Side-chain replacements in a nanobody against a DJ-1/PfpI protein

The target was a DJ-1/PfpI domain-containing protein from Bacillales.

Target sequence: MKKTAILLYPQFSEYELSVALSILMQGNKPSVTVGLNHQPIKGESGLSCLVDSSVDEIKFSEFDSLLLPGCMDVMTFIKEPKLTEFVKQVNSSETVIASISSSPLLLAKAGLLRGRKFTVGLTEEAIENLGVFEKENYSEDVVVKDGNIITARGRGFIRFGIEFGKALKLTFDESWYKE

Starting nanobody, numbered sequentially rather than by an antibody scheme: QVQLVESGGGLVQAGDSLRLSCAASGRTFGSIADGWFRQALGKEREFVAVINGVNDYTYYTDSVKGRFTISRDNAKNTVYLQMNSLKPEDTAVYYCARIPRGYQFSLLGTSDADYWGQGTQVTVSS

Computed backbone of the complex, before any changes:
Amino acid sequence: MKKTAILLYPQFSEYELSVALSILMQGNKPSVTVGLNHQPIKGESGLSCLVDSSVDEIKFSEFDSLLLPGCMDVMTFIKEPKLTEFVKQVNSSETVIASISSSPLLLAKAGLLRGRKFTVGLTEEAIENLGVFEKENYSEDVVVKDGNIITARGRGFIRFGIEFGKALKLTFDESWYKE
Amino acid sequence: QVQLVESGGGLVQAGDSLRLSCAASGRTFGSIADGWFRQALGKEREFVAVINGVNDYTYYTDSVKGRFTISRDNAKNTVYLQMNSLKPEDTAVYYCARIPRGYQFSLLGTSDADYWGQGTQVTVSS
């Protein structure tokens, strides 16, 4: 079974990963956390993480899916071309990509949102000023699936995880995440 | 109700240093970061620096990067701005602010803050 790559960066939003990670566990999906390097990463709420691997060490053929949390500092997505390059290299027509909150910006920079419906957890002003989004394809829906790409707003993290698990065809009990 | 009180402003010469303090009383609901903003005469209030409330991650506007340092003492509920190598263009009223969830550090503006202090004047003479 091919692996899910979980891309982590400074100030990533821990809560946005919570349901998706639980679903990967239920489905016995192998996963690898990937960073820019091996330096410790602090999440936005203070979780300290050491990644399993780095973008420079990855054999992208081992992966069939990509999971991207948001982060508080979108300059990471703008200033780090290695992140953009990694996403391009993992991407294929069958790669399932799940991107939440601010991280669809990275997909847009990689050209993966062209002609695709999407959402993103940024203000409309930020969407316009960043200049990499096709605004006609922007949706305010909480979760948007267009082919192999799932995008979501941060408040949709439960549906986001469920849709990711369904797209991966994993066996899991989604009622566990409902009140 | 939260009260934010800045102190440490004053009149100094170019090249001098100042340390601003922002003491908070009461609790802020939903705030996840602390920031400094400034307003020069006849200008709009602008972002200066921000620090994450739990992990000390910082971001600075380009004009102060390398000269200013934001820090936090959680035990004293106090945020500091160490301002080194001051320039006349740093002359402004400096405000501390509380920043709620949902902000982007590199895109912070005045509308992103929930609570403001009264401000402290910093004047840098040439």
């Amino acid at each position: 079974m091919k692996k899910t790559a979980i891309l982590l960066y400074p100030q990533f939003s821990e809560y946005e990963l919570s349901v998706a990670l639980s679903i990967l566990m239920q489905g016995n999906k192998p996963s690898v956390t990937v960073g820019l390097n091996h330096q410790p990463i602090k999440g936005e709420s203070g979780l300290s993480c050491l990644v399993d691997s780095s973008v420079d060490e990855i054999k992208f053929s081992e992966f069939d899916s990509l999971l991207l949390p948001g982060c508080m500092d979108v300059m990471t997505f703008i200033k780090e071309p290695k992140l953009t390059e990694f996403v391009k290299q993992v991407n294929s027509s069958e790669t399932v990509i799940a991107s939440i909150s601010s991280s669809p910006l990275l997909l847009a920079k990689a050209g993966l949102l062209r002609g695709r419906k999407f959402t993103v957890g940024l203000t409309e002003e930020a969407i316009e000023n960043l200049g990499v989004f096709e605004k006609e394809n922007y949706s305010e829906d909480v979760v948007v699936k267009d082919g192999n790409i799932i995008t979501a707003r941060g408040r949709g993290f439960i549906r986001f995880g469920i849709e990711f698990g369904k797209a991966l065809k994993l066996t899991f009990d989604e009622s566990w995440y409902k009140e | 109700q939260v009260q934010l009180v800045e102190s440490g402003g004053g009149l100094v010469q170019a090249g001098d240093s100042l340390r601003l303090s922002c003491a908070a009383s009461g609790r802020t609901f939903g705030s996840i970061a602390d920031g400094w903003f400034r307003q020069a005469l006849g200008k709009e209030r602008e972002f200066v620096a921000v620090i994450n409330g739990v992990n000390d991650y910082t971001y600075y506007t380009d004009s102060v990067k390398g000269r200013f340092t934001i820090s936090r003492d959680n035990a004293k509920n106090t945020v500091y701005l160490q301002m080194n190598s001051l320039k006349p263009e740093d002359t402004a009223v400096y405000y501390c602010a509380r920043i709620p969830r949902g902000y982007q550090f590199s895109l912070l503006g005045t509308s992103d803050a929930d609570y403001w202090g009264q401000g402290t004047q910093v004047t840098v003479s040439s």

Every structure and outcome here was computed, and none was measured in a laboratory.

1. The first step put phenylalanine in place of Tyr103 and alanine in place of Gln104, in the nanobody's CDR3. Both had rested against target Met72, and Gln104 had also touched Val74 and Leu122 and hydrogen-bonded to the backbone of Cys71 and Val74. Variant and starting design were predicted to bind about equally, so the start remained the baseline. Phe103 moved to target Thr123, Ala104 kept only Val74, and framework Asp62 gained a salt bridge with target Lys79, perhaps offsetting the losses.

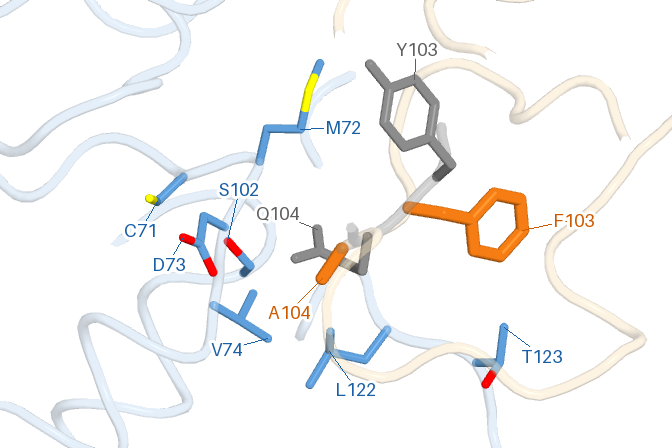
Alanine at 104 and phenylalanine at 103 near target Met72, Val74 and Thr123, with old side chains gray, new ones orange and target residues blue. Throughout, dashed lines are the polar contacts of just the one model drawn; the text follows the consensus of the predictions, so the two can differ.

2. Serine went in place of CDR2 Asn55, arginine in place of CDR3 Pro100, and phenylalanine in place of Tyr103, beside target Met72. Asn55 had touched target Lys42 and hydrogen-bonded to Gln11 and the Gly43 backbone; Pro100 had no lasting contact. This looked like an improvement in predicted binding and became the baseline. Ser55 only grazed the target, Arg100 stayed clear, and Phe103 kept Met72. Nanobody Phe105 gained contact with target Gln11, and framework Lys65 no longer sat near target Lys79. Less charge repulsion may have helped, but no single replacement could be credited.

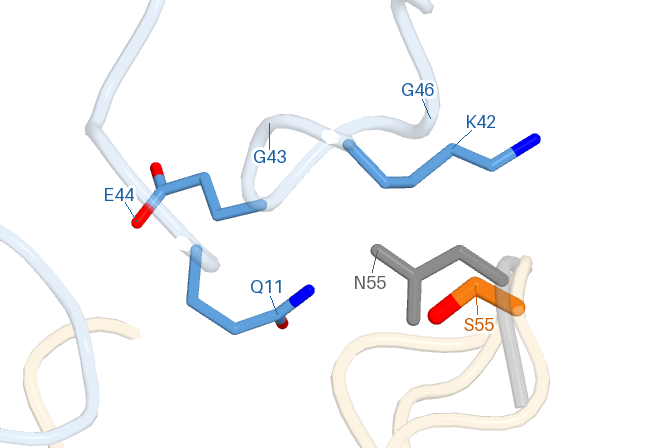
Serine in place of Asn55, near target Gln11, Lys42 and Gly43.

3. Next came lysine in place of CDR2 Tyr57 and leucine in place of CDR3 Phe105. Both rings had lain against target Gln11 and Asp73. Tyr57 had also hydrogen-bonded to Asp73, while Phe105 touched Met72 and shared a backbone hydrogen bond with it. The pair was predicted to impair binding severely, and no reliable placement on the target emerged. Flexible side chains may have been poor substitutes for flat rings, even with lysine's charge complementing Asp73.

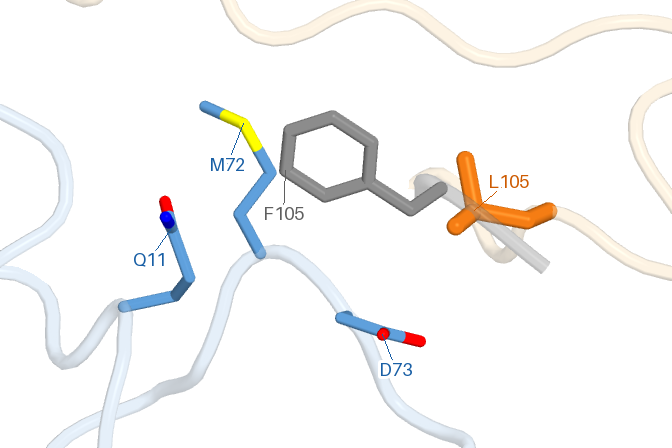
Leucine in place of Phe105, near target Gln11, Met72 and Asp73.

4. This step put leucine in place of Tyr57, the partner of target Gln11 and Asp73, and tyrosine in place of Gln104, which had bonded to the target backbone. The model estimated that binding fell sharply. It could not position the nanobody with confidence, leaving the cause uncertain. Leucine cannot supply tyrosine's hydrogen bond, and a ring at 104 may have been too bulky.

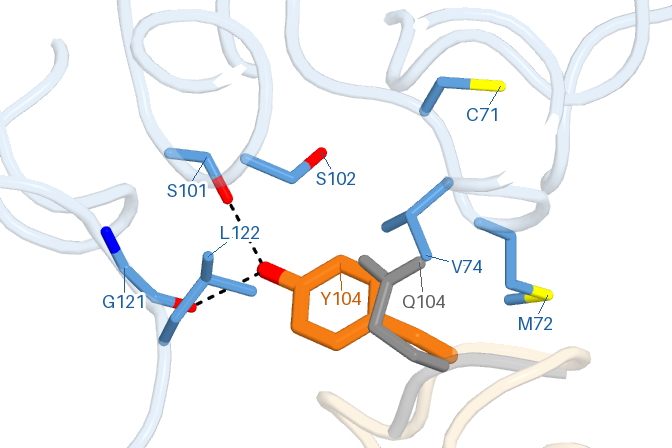
Tyrosine in place of Gln104, near target Cys71, Met72, Val74 and Leu122.

5. Proline went in place of Tyr57, glutamate in place of Gln104, and tryptophan in place of CDR3 Ser106. The first two had gripped the target around Asp73, and Ser106 had touched Met75 in the adjoining helix. The model suggested affinity far below the baseline's and gave no dependable complex. Each replacement was a plausible cause: proline restricts the backbone, glutamate cannot donate glutamine's hydrogen bonds, and tryptophan needs far more room than serine.

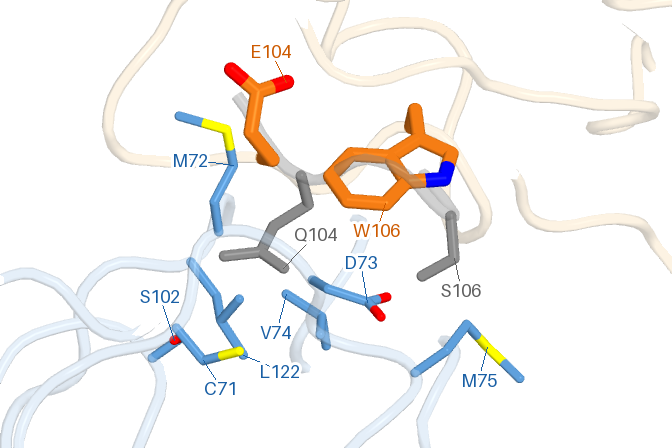
Glutamate at 104 and tryptophan at 106, near target residues Cys71 through Met75.

6. Leucine was again tried in place of Tyr57, beside target Gln11 and Asp73, now with phenylalanine in place of Ser106, beside Met75. Against the baseline, the variant was predicted to bind much more weakly. Its position was unresolved. Gln104 was intact this time, so losing the tyrosine, crowding position 106, or both had apparently been enough.

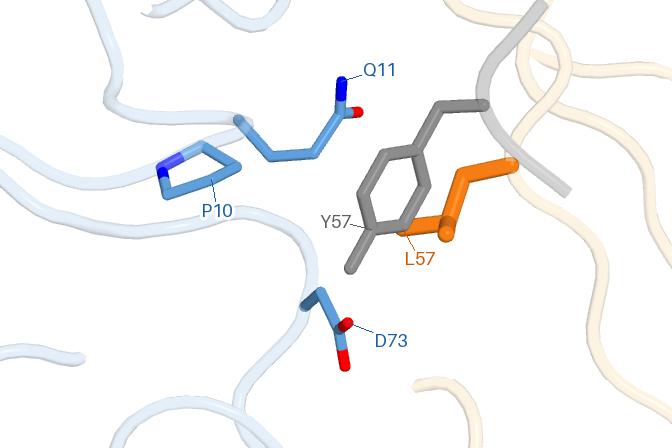
Leucine in place of Tyr57, near target Pro10, Gln11 and Asp73.

7. This step put serine in place of CDR1 Phe29, lysine in place of CDR2 Asn52, and leucine in place of Phe105. Phe29 had no regular target contact, Asn52 had hydrogen-bonded to target Gln11 and the Glu44 backbone, and Phe105 had covered Gln11, Met72 and Asp73. In the prediction, this looked like a large setback, with no trustworthy binding arrangement. Long lysine may have been unable to reproduce the short amide's bonds, though the other replacements could also have mattered.

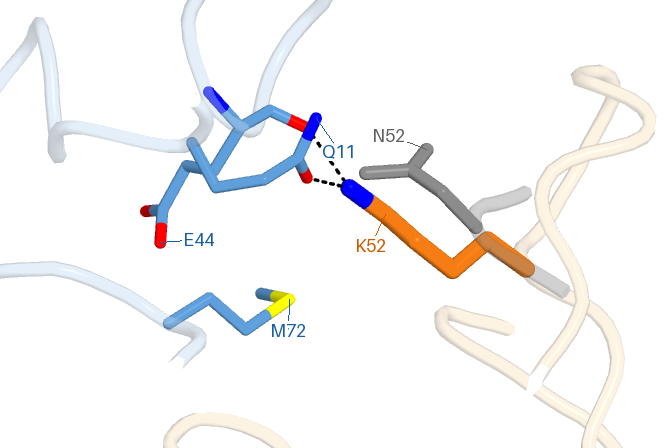
Lysine in place of Asn52, near target Gln11, Glu44 and Met72.

8. Methionine went in place of Gln104 and valine in place of Phe105, neighbors that had both touched target Met72 and bonded to the target backbone. The pair probably weakened binding, according to the model. Met104 reached target Val74, Leu122 and Leu130 but made no hydrogen bonds, and Val105 only brushed Met72 and Asp73. The new hydrophobic contact apparently did not repay those losses.

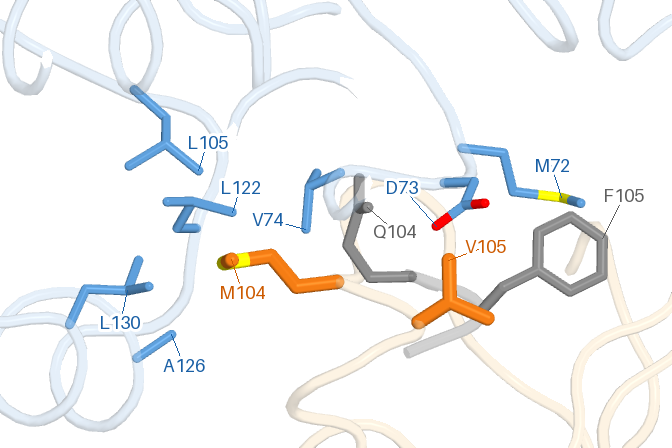
Methionine at 104 and valine at 105, near target Met72, Val74, Leu122 and Leu130.

9. Methionine in place of Gln104, the backbone-bonding residue, was then paired with lysine in place of CDR3 Arg101, which had lightly touched target Tyr15 and Glu44. The model estimated that binding diminished. Lys101 had no persistent contact, and Met104 touched only target Val74. The missing amide may have mattered, although alanine's showing in step 1 suggested that its bonds were not indispensable.

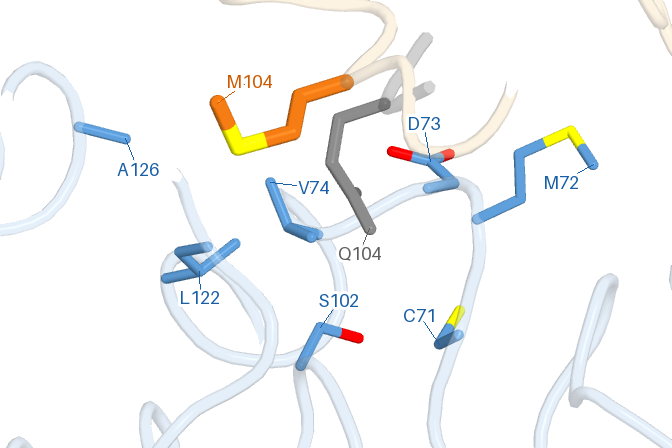
Methionine in place of Gln104, near target Cys71, Val74 and Leu122.

10. In CDR2, aspartate went in place of Val54, which had rested on target Ser45, and phenylalanine in place of Tyr57, the hydrogen-bond partner of Asp73. The model put affinity much lower than before and settled on no convincing complex. Phenylalanine kept the ring but lacked the hydroxyl, while aspartate brought negative charge toward target Glu44. Either could have been responsible.

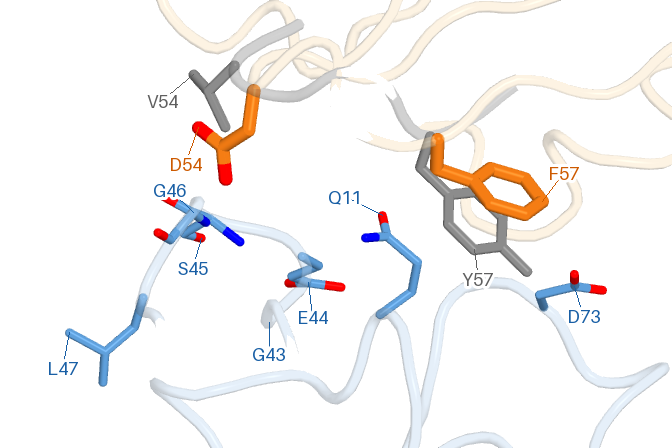
Phenylalanine at 57 and aspartate at 54, laid onto the baseline's pose near target Gln11, Glu44, Ser45 and Asp73.

11. Phenylalanine was put in place of Arg101, at the edge of target Tyr15 and Glu44, and arginine in place of Ser106, against Met75. Compared with the baseline, predicted binding was far weaker. Yet Phe101 settled against target Tyr15, and Arg106 formed a salt bridge with Asp73 while keeping Met75. These attractive-looking contacts did not explain the result.

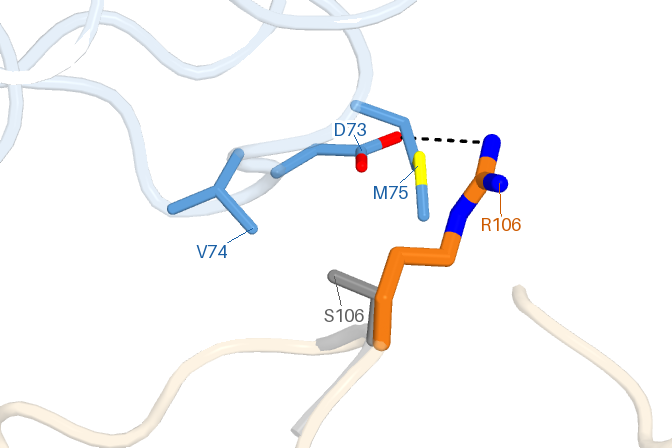
Arginine in place of Ser106, near target Asp73, Val74 and Met75.

12. This step put valine in place of CDR1 Ile32 and histidine in place of CDR2 Tyr59, neither of which touched the target consistently in the baseline. The variant looked like a gain in predicted binding and was carried forward. Val32 skimmed target Met72, and His59 made no steady contact. Elsewhere, nanobody Ser106 gained a hydrogen bond to target Asp73, Gln104 now also bonded to that residue's backbone, and Arg101 formed a salt bridge with target Glu44. The benefit may have been indirect, through better seating of CDR3.

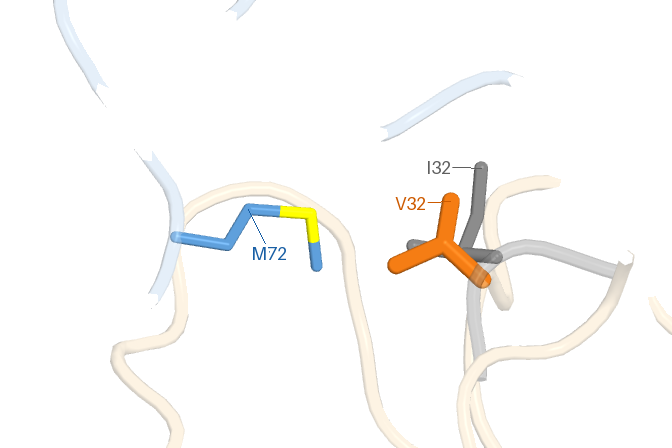
Valine in place of Ile32, near target Met72.

13. Valine went in place of Gln104 and leucine in place of Ser106. Gln104 had bonded to the backbone of target Cys71, Asp73 and Val74, and Ser106 had bonded to Asp73 and touched Met75. The pair was expected to impair binding greatly. The nanobody shifted, and neither new residue held a contact. Its His59 met target Met75, but Phe105 lost Gln11 and Met72. Removing both polar side chains probably unseated the loop.

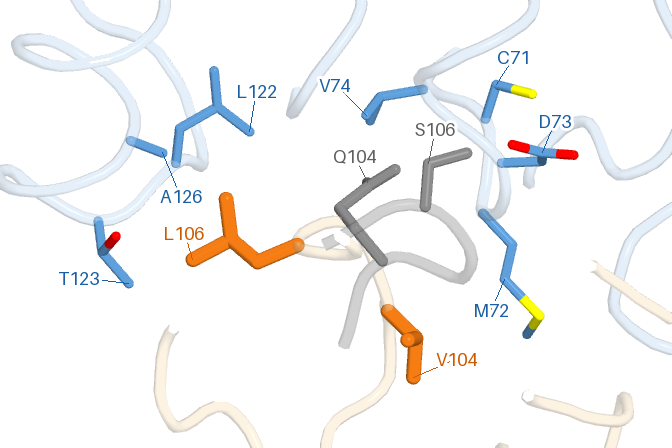
Valine at 104 and leucine at 106, near target Met72, Asp73, Val74 and Leu122.

14. Next were threonine in place of Ser55, serine in place of Tyr57, and valine in place of Phe103. Ser55 had grazed target Gln11 and Lys42, Tyr57 had engaged Gln11 and Asp73, and Phe103 had leaned on Met72. The model estimated a steep drop in binding and offered no credible placement. Serine's hydroxyl probably could not reach as far as tyrosine's, and valine offered Met72 less surface than a ring.

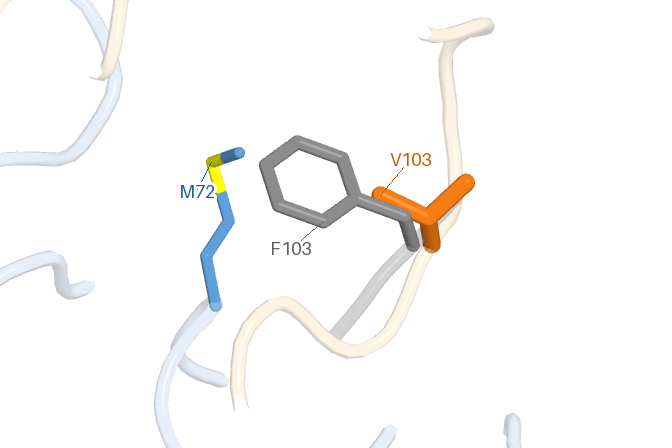
Valine in place of Phe103, laid onto the baseline's pose beside target Met72.

15. Lysine went in place of Arg101, tryptophan in place of Phe105, and threonine in place of Ser106. The originals had, respectively, paired with target Glu44, covered Gln11, Met72 and Asp73, and hydrogen-bonded to Asp73. The model suggested that affinity ended far lower. Lys101 lost the salt bridge, Trp105 touched only Met72, Thr106 made just glancing contacts, and the unchanged Gln104 lost its bonds to the target backbone. Even chemically similar side chains apparently disturbed a close fit.

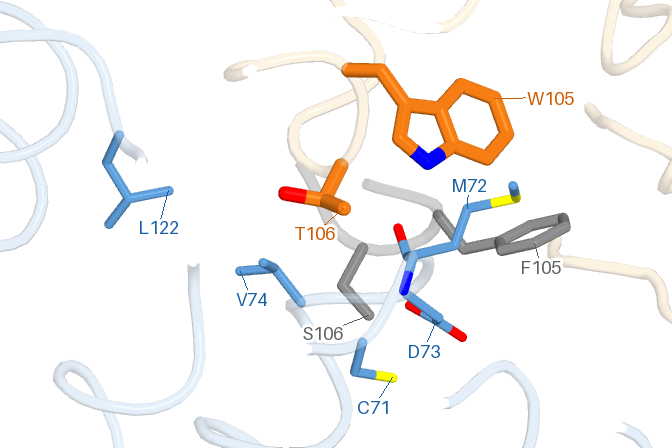
Tryptophan at 105 and threonine at 106 near target Met72, Asp73 and Val74, with the old binder laid onto the new pose.

16. This step put leucine in place of Phe105, against target Gln11, Met72 and Asp73, and alanine in place of Ser106, against Asp73 and Met75. The variant was predicted to bind much less tightly than the baseline. Leu105 kept the backbone bond and most of the packing but missed Gln11, while Ala106 kept Met75 but could not bond to Asp73. Nanobody Gln104 also lost contact with Met72 and the Asp73 backbone, suggesting that these neighbors supported one another.

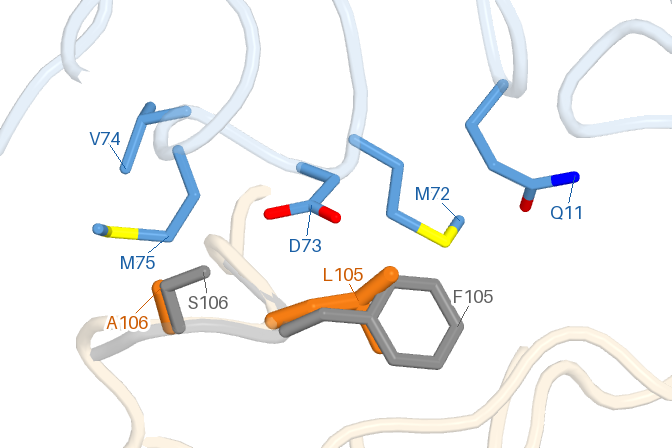
Leucine at 105 and alanine at 106, near target Gln11, Met72, Asp73 and Met75.

17. Serine went in place of Asn52, aspartate in place of Gln104, and leucine in place of Phe105. Asn52 had bonded to target Gln11 and Glu44, and the other two had held the stretch around Met72. Computationally, this looked like a major loss of binding, and the nanobody's position was uncertain. Shortening both amides' side chains may have broken their bonds, and aspartate's charge would suit backbone carbonyls poorly.

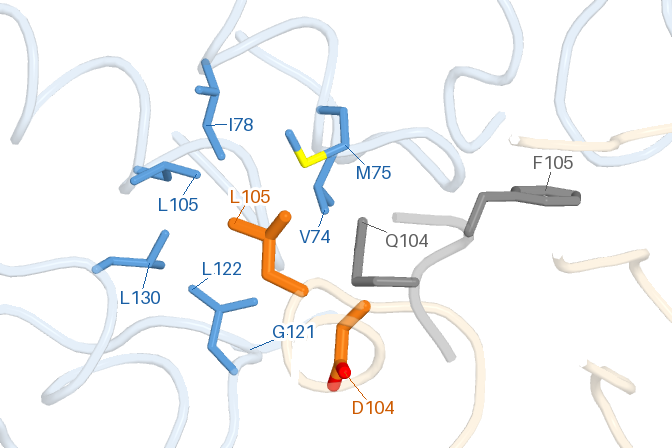
Aspartate at 104 and leucine at 105, near target Val74, Met75 and Leu122.

The best design came from step 12. Relative to the start, it carried valine at 32, serine at 55, histidine at 59, arginine at 100 and phenylalanine at 103. It was predicted to bind far better than the start, with moderate confidence in its interface.

Final sequence: QVQLVESGGGLVQAGDSLRLSCAASGRTFGSVADGWFRQALGKEREFVAVINGVSDYTHYTDSVKGRFTISRDNAKNTVYLQMNSLKPEDTAVYYCARIRRGFQFSLLGTSDADYWGQGTQVTVSS

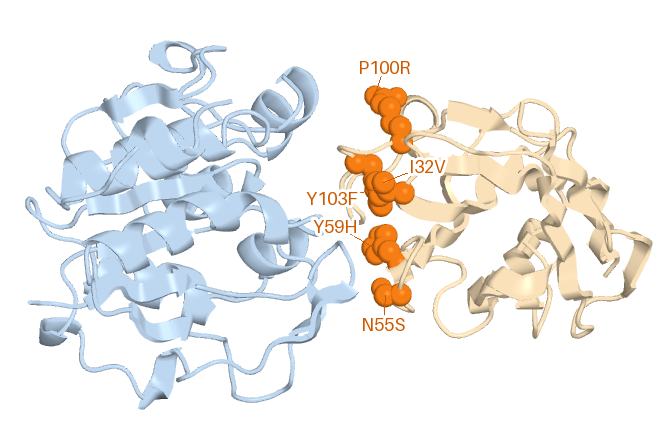
The final complex, with the target pale blue, the nanobody pale orange and side chains that differ from the start as orange spheres.

The predictions favored a binder that held the target's Cys71 to Met75 stretch with CDR3. That meant phenylalanine at 103 and 105 against target Met72, glutamine at 104 bonding to the backbone, a small serine at 106 bonding to Asp73, and leucine at 107 against Val74. Arginine at 101 paired with target Glu44. In CDR2, they favored Asn52's short amide for target Gln11 and the Glu44 backbone, Val54 against target Ser45, and Tyr57's ring and hydroxyl for target Gln11 and Asp73.

Every variant that replaced nanobody Asn52, Val54, Tyr57, Arg101, Phe105 or Ser106 was predicted to bind worse, as was every Gln104 variant except the one with alanine. Replacements always came in groups, so no single position's role was isolated. Overall, the predictions argued against adding bulk or charge to this core, or trading its hydrogen bonds for hydrophobic contact. They favored keeping it intact and adjusting the residues around it.